Student: The target is small ribosomal subunit protein bS20, from an unclassified Zixibacteria organism: MPSHKSCKKRMKTSQAERMRNRGFRSRMSRVIKELRACTNRADADRKLKNAISIIDKAAQRNIIHKNKAANDKSKLTIFTSRLSE

The starting antibody Fv, numbered sequentially along each chain: VH: QVQLVQSGAEVKKPGASVKVSCKASGYTSNNFASSWVRQAPGQGIEWMGWIYQKYNITNYAQKVQGRVTMTTDRSTSTAYMDLRSLRSDDTAVYYCARAKGYGAFVFNGGKGKDVWGQGTTVTVSS VL: DVVMTQSPLSLPVTLGQPASISCRSSQSFVDSDGFQDLNWFQQRPGQSPRRLIYKVSKRVSGVPDRFSGSGSGTDFTLKISRVEAEDVGFYYCMQVDGLSVTFGGGTKVEIK

Tutor: Structures and outcomes here are all computed, with each change's effect inferred from a prediction rather than measured.

Student: Does the heavy-chain Y52L/Y55F variant lose or gain predicted affinity relative to the start?

Tutor: It loses predicted affinity. In CDR-H2, Y52 rests against target T77, and Y55 against target L48 and I52. The variant has no reliable pose, so neither change can be singled out.

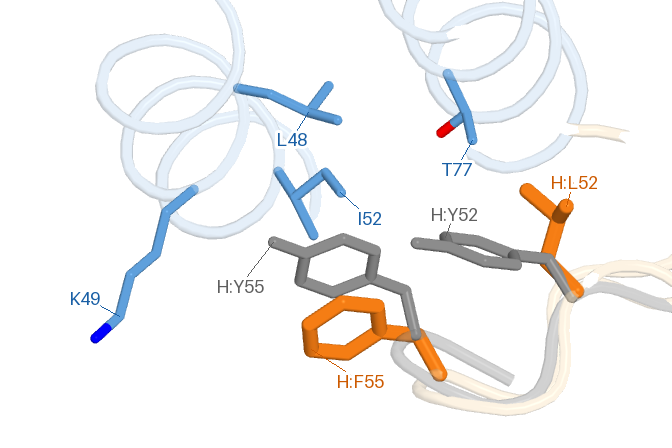
Heavy-chain Y52L/Y55F overlaid on the earlier pose near target L48, I52 and T77, with old side chains gray, new ones orange and target residues blue. These views use one predicted model apiece and draw its polar contacts as dashes; some don't hold up in repeat predictions, and the text doesn't count them.

Student: Would heavy-chain I57V/K100R be expected to raise or lower binding?

Tutor: Raise it, most likely. I57 touches target K73 and S74, whereas V57 touches I52 and K73. Heavy-chain Y55 gains a hydrogen bond to the backbone of target D45, and the heavy-chain T58 backbone gains one to target S74. The smaller valine may let CDR-H2 settle closer, though position 100 could contribute without steady contact. This becomes the template.

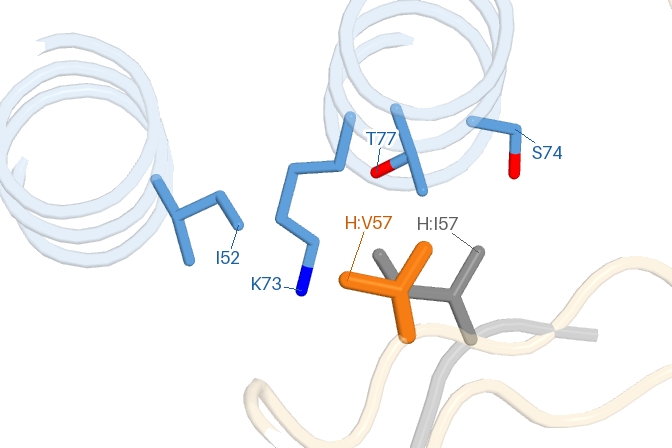
Heavy-chain I57V with target I52, K73, S74 and T77.

Student: Briefly: heavy-chain Y55R/Y102A and binding?

Tutor: Predicted to impair it severely, leaving no dependable pose. Y55 hydrogen-bonds to target D45 and lies against L48, K49 and I52, while Y102 in CDR-H3 meets target R41 and S81. Both rings go, and arginine may sit poorly beside K49.

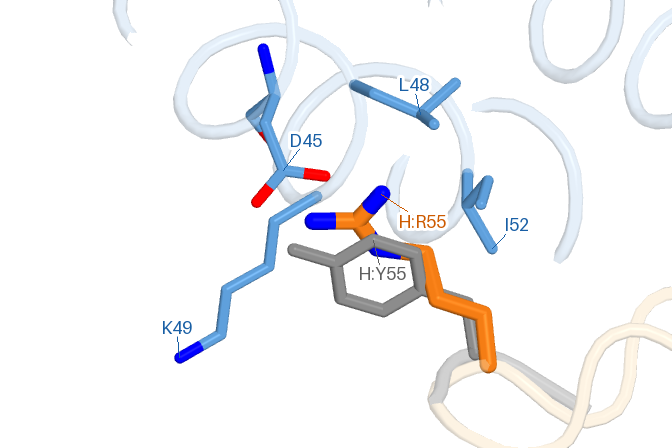
Heavy-chain Y55R overlaid on the template's pose near target D45, L48, K49 and I52.

Student: Does heavy-chain V57I/N59S lose or gain modelled affinity?

Tutor: It loses a great deal in the prediction, and its placement is uncertain. V57 contacts target I52 and K73, and N59 contacts S74. The starting design binds in the model with I57, so I suspect the shorter serine, without proof.

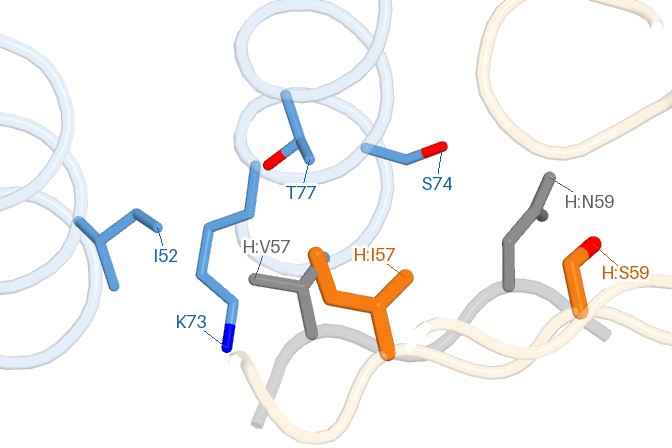
Heavy-chain V57I/N59S with target I52, K73, S74 and T77.

Student: Relative to the template, would heavy-chain Y52N/Y55Q be expected to raise or lower binding?

Tutor: Lower it sharply, most likely, with no trustworthy pose. Amides can hydrogen-bond, but probably cannot replace the broad rings covering target T77, L48 and I52.

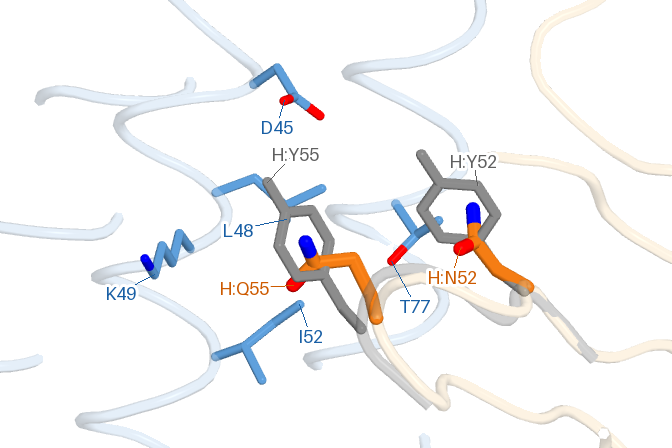
Heavy-chain Y52N/Y55Q overlaid on the template's pose near target D45, L48, I52 and T77.

Student: Heavy-chain Y55W/F107L and binding?

Tutor: Little predicted effect, so the template stays. W55 still covers target L48, K49 and I52 but gives up the hydrogen bonds to D45. L107 loses phenylalanine's contacts with target T77 and S81. Ring packing at 55 may matter more than those bonds.

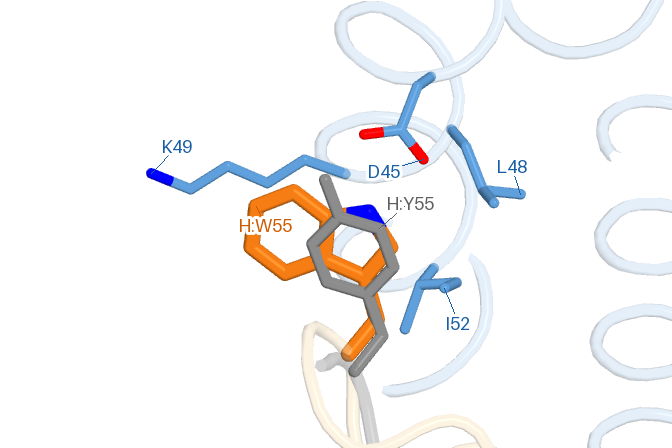
Heavy-chain Y55W with target D45, L48, K49 and I52.

Student: Does heavy-chain Q53P/F107K lose or gain computed affinity?

Tutor: It loses heavily in the model, which cannot place it reliably. Q53 has no steady target contact, but proline could distort CDR-H2. Lysine replaces the ring against target T77 and S81 with a positive charge near an already basic surface. Either could be responsible.

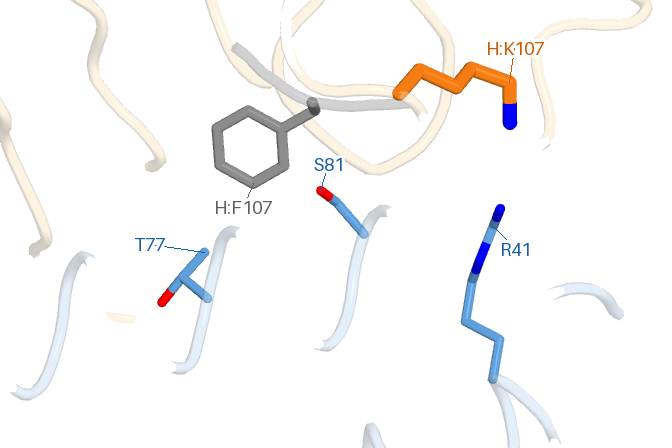
Heavy-chain F107K with target R41, T77 and S81.

Student: Is heavy-chain W50Y/K54R predicted to raise or lower binding?

Tutor: Lower it greatly, most likely. W50 spans target S74, T77 and I78, and K54 forms a salt bridge with target D45. Both changes look conservative, yet no convincing pose remains, so shape may matter as well as chemical class.

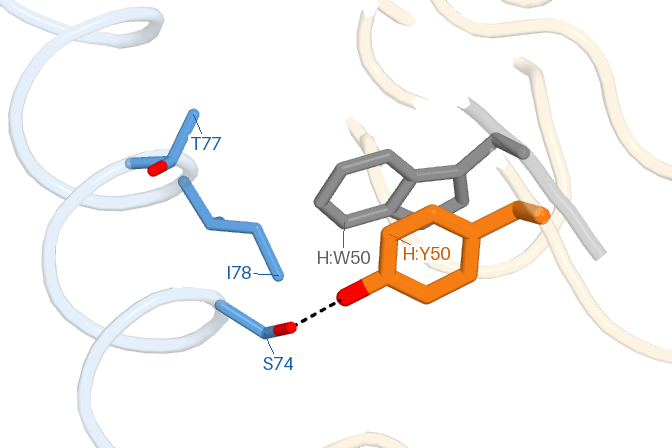
Heavy-chain W50Y with target S74, T77 and I78.

Student: Briefly: heavy-chain Y52I with light-chain D31E?

Tutor: Expected to impair binding badly, with the pose unresolved. Light-chain D31 only grazes target R82, and glutamate keeps its charge. That points tentatively to heavy-chain 52, where branched isoleucine replaces a flat ring against target T77.

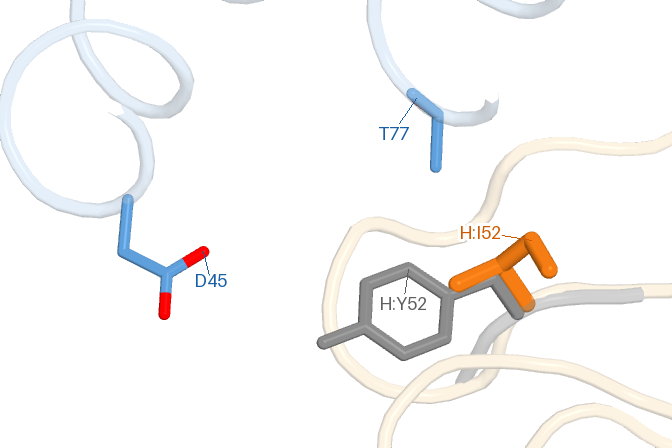
Heavy-chain Y52I with target D45 and T77.

Student: Is heavy-chain W50Y/N59Q expected to lose or gain affinity?

Tutor: It loses predicted affinity. Y50 and Q59 both hydrogen-bond to target S74, and heavy-chain V57 now touches it too. But tryptophan's packing on target T77 and I78 disappears, as does the heavy-chain T58 backbone bond to S74. The new polar contacts apparently don't repay those losses.

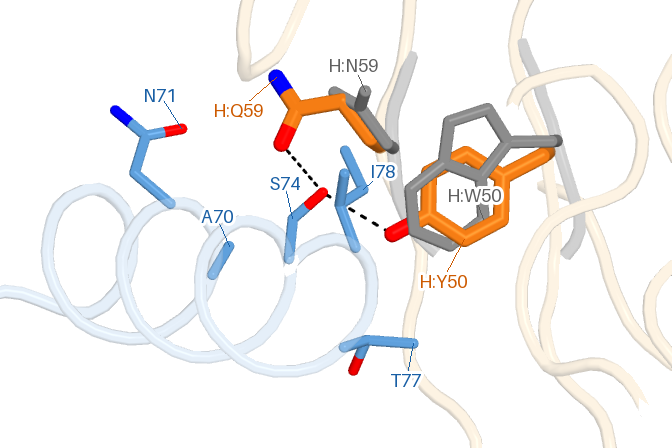
Heavy-chain W50Y/N59Q with target N71, S74, T77 and I78.

Student: Would heavy-chain Y52G/V106T be expected to raise or lower binding?

Tutor: Lower it steeply, most likely, and no pose is credible. Glycine removes the side chain against target T77, while threonine puts a hydroxyl where V106 meets the hydrophobic target I78. Both plausibly weaken packing.

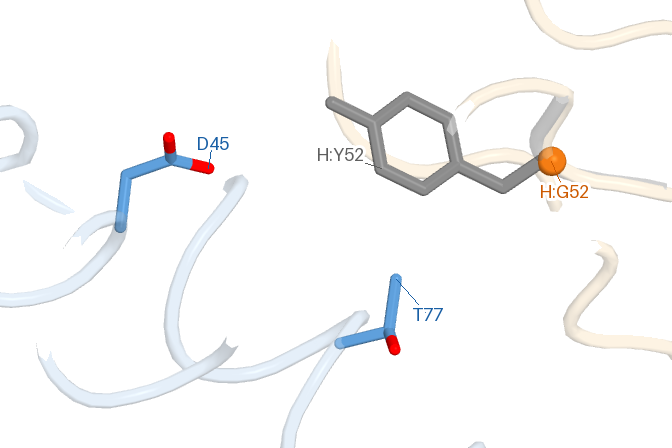
Heavy-chain Y52G overlaid on the template's pose near target D45 and T77.

Student: Light-chain V96A/L99T and binding?

Tutor: Predicted to improve it. In CDR-L3, V96 just brushes target R82, and A96 has no steady contact. L99 touches target N71, S74 and K75, whereas T99 keeps only K75. The contacts don't explain the gain, though smaller side chains might ease crowding. Both changes join the template.

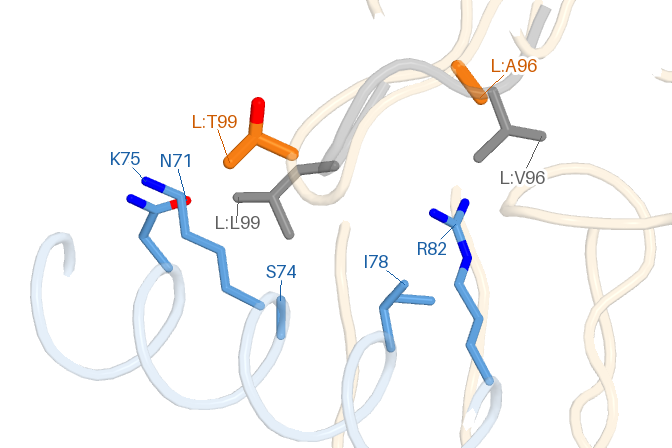
Light-chain V96A/L99T with target N71, S74, K75, I78 and R82.

Student: Does heavy-chain A104G/F105S lose or gain modelled affinity against this template?

Tutor: It loses much of its predicted affinity. Position 104 has no steady contact either way, but F105 covers target T77, I78 and S81, and serine holds none of them. Light-chain G98 gains a backbone hydrogen bond to target S74, and light-chain T99 reaches N71, yet these seem poor compensation for the ring.

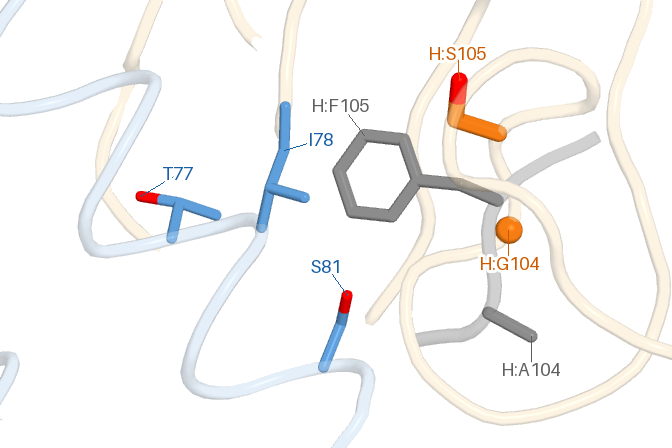
Heavy-chain A104G/F105S with target T77, I78 and S81.

Student: Is heavy-chain A33L/V106F predicted to raise or lower binding?

Tutor: Neither; it would likely stay about the same. In this template, neither position steadily touches the target. L33 in CDR-H1 just reaches target I78, and F106 stays clear. Heavy-chain F107 and light-chain T99 pick up I78 while heavy-chain F105 loses T77, perhaps an even trade. The template stays.

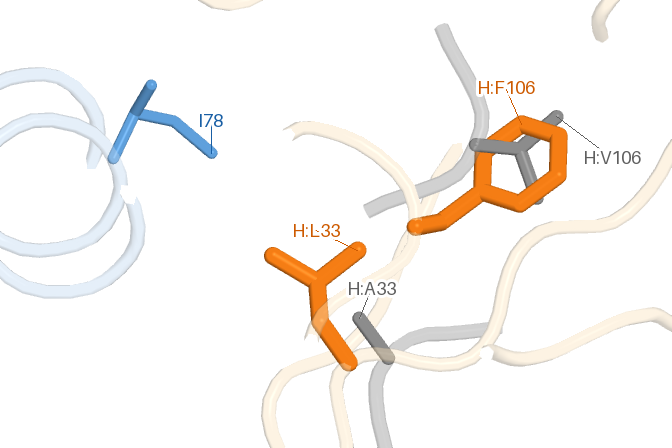
Heavy-chain A33L/V106F with target I78.

Student: Briefly: heavy-chain A33L/F107R?

Tutor: Predicted to impair binding severely. L33 skims target T77. F107 has no steady contact in this template, but R107 lies against target R82. Since A33L is tolerated alongside V106F, repulsion between the arginines is the likelier cause.

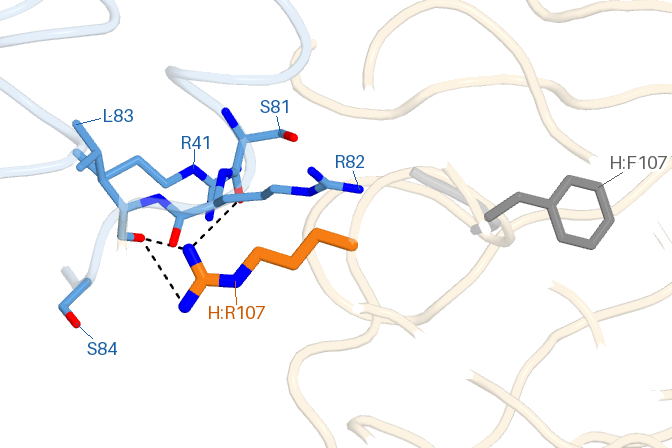
Heavy-chain F107R, with the old binder overlaid on the new pose, near target R41, S81 and R82.

Student: Does heavy-chain T58L/Y102H lose or gain predicted affinity?

Tutor: It loses a lot computationally, with no settled pose. T58 bonds to target S74 through its backbone, which leucine also has, and Y102 now hardly reaches target R41. These contacts don't account for such a drop.

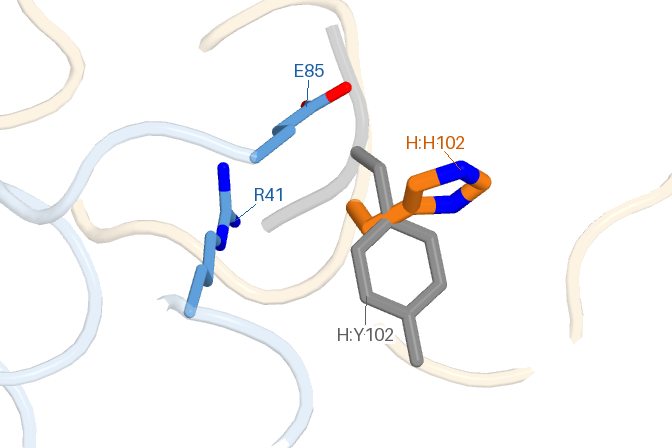
Heavy-chain Y102H with target R41 and E85.

Student: Would heavy-chain Y55H/T58V be expected to raise or lower binding?

Tutor: Neither, most likely, so the template stays. H55 keeps a hydrogen bond to target D45 and the packing on L48, K49 and I52, but loses the bond to D45's backbone. V58 only brushes target S74, without threonine's backbone bond. Another aromatic ring seems to serve at 55.

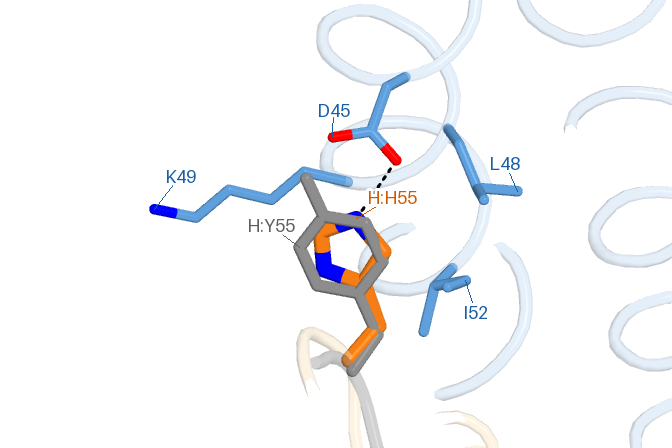
Heavy-chain Y55H with target D45, L48, K49 and I52.

Student: Heavy-chain W50T/N108Y and binding?

Tutor: Expected to impair it greatly. T50 loses tryptophan's hold on target S74, T77 and I78. Y108 keeps asparagine's contact with I78 and adds a backbone hydrogen bond to target R82. Light-chain T99 gains target N71, while heavy-chain Y55 stops packing on D45. Losing the large ring at 50 is my main suspect.

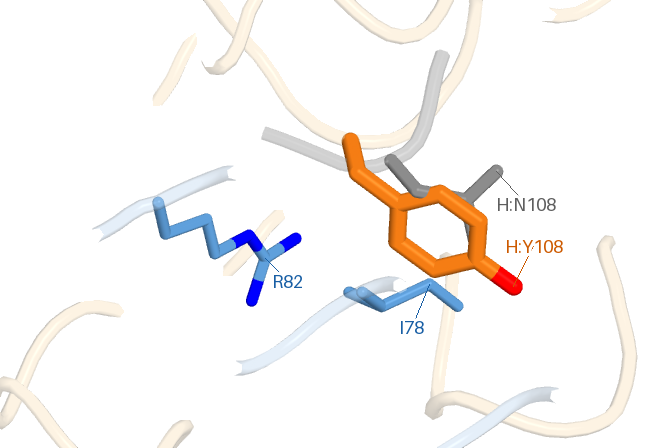
Heavy-chain N108Y with target I78 and R82.

Student: Which design is best overall, and what does this target want?

Tutor: The one carrying heavy-chain I57V/K100R and light-chain V96A/L99T, predicted to bind far better than the start, with moderate confidence in its interface: VH: QVQLVQSGAEVKKPGASVKVSCKASGYTSNNFASSWVRQAPGQGIEWMGWIYQKYNVTNYAQKVQGRVTMTTDRSTSTAYMDLRSLRSDDTAVYYCARARGYGAFVFNGGKGKDVWGQGTTVTVSS VL: DVVMTQSPLSLPVTLGQPASISCRSSQSFVDSDGFQDLNWFQQRPGQSPRRLIYKVSKRVSGVPDRFSGSGSGTDFTLKISRVEAEDVGFYYCMQADGTSVTFGGGTKVEIK

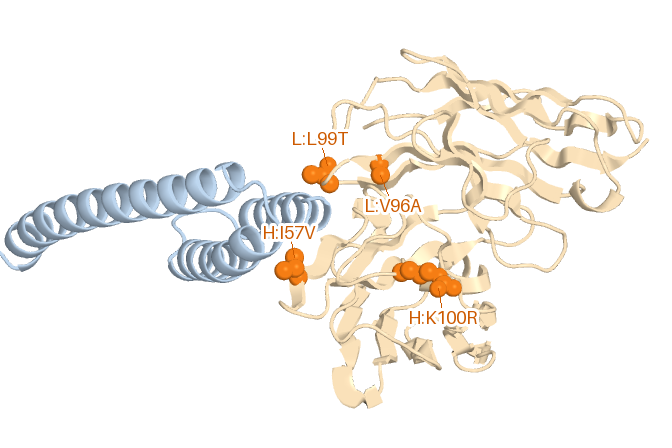
The final complex, with the target pale blue, the binder pale orange and side chains differing from the start as orange spheres.

Tutor: The predictions favor aromatic rings against the target's helices: heavy-chain W50 and F105 over T77 and I78, heavy-chain Y52 on T77, and heavy-chain Y55 over L48, K49 and I52. Tryptophan or histidine also seems acceptable at 55.

Around that core, they favor keeping the salt bridges from heavy-chain K54 to target D45 and from light-chain D37 to target R82, along with heavy-chain T58 and N59 at target S74. Smaller side chains appear to suit heavy-chain 57 and light-chain 96 and 99.

They disfavor shrinking the rings at heavy-chain 50, 52 and 105, even when new hydrogen bonds appear, and placing positive charge at heavy-chain 55 or 107. Because the changes come in pairs, each single-position preference remains an inference.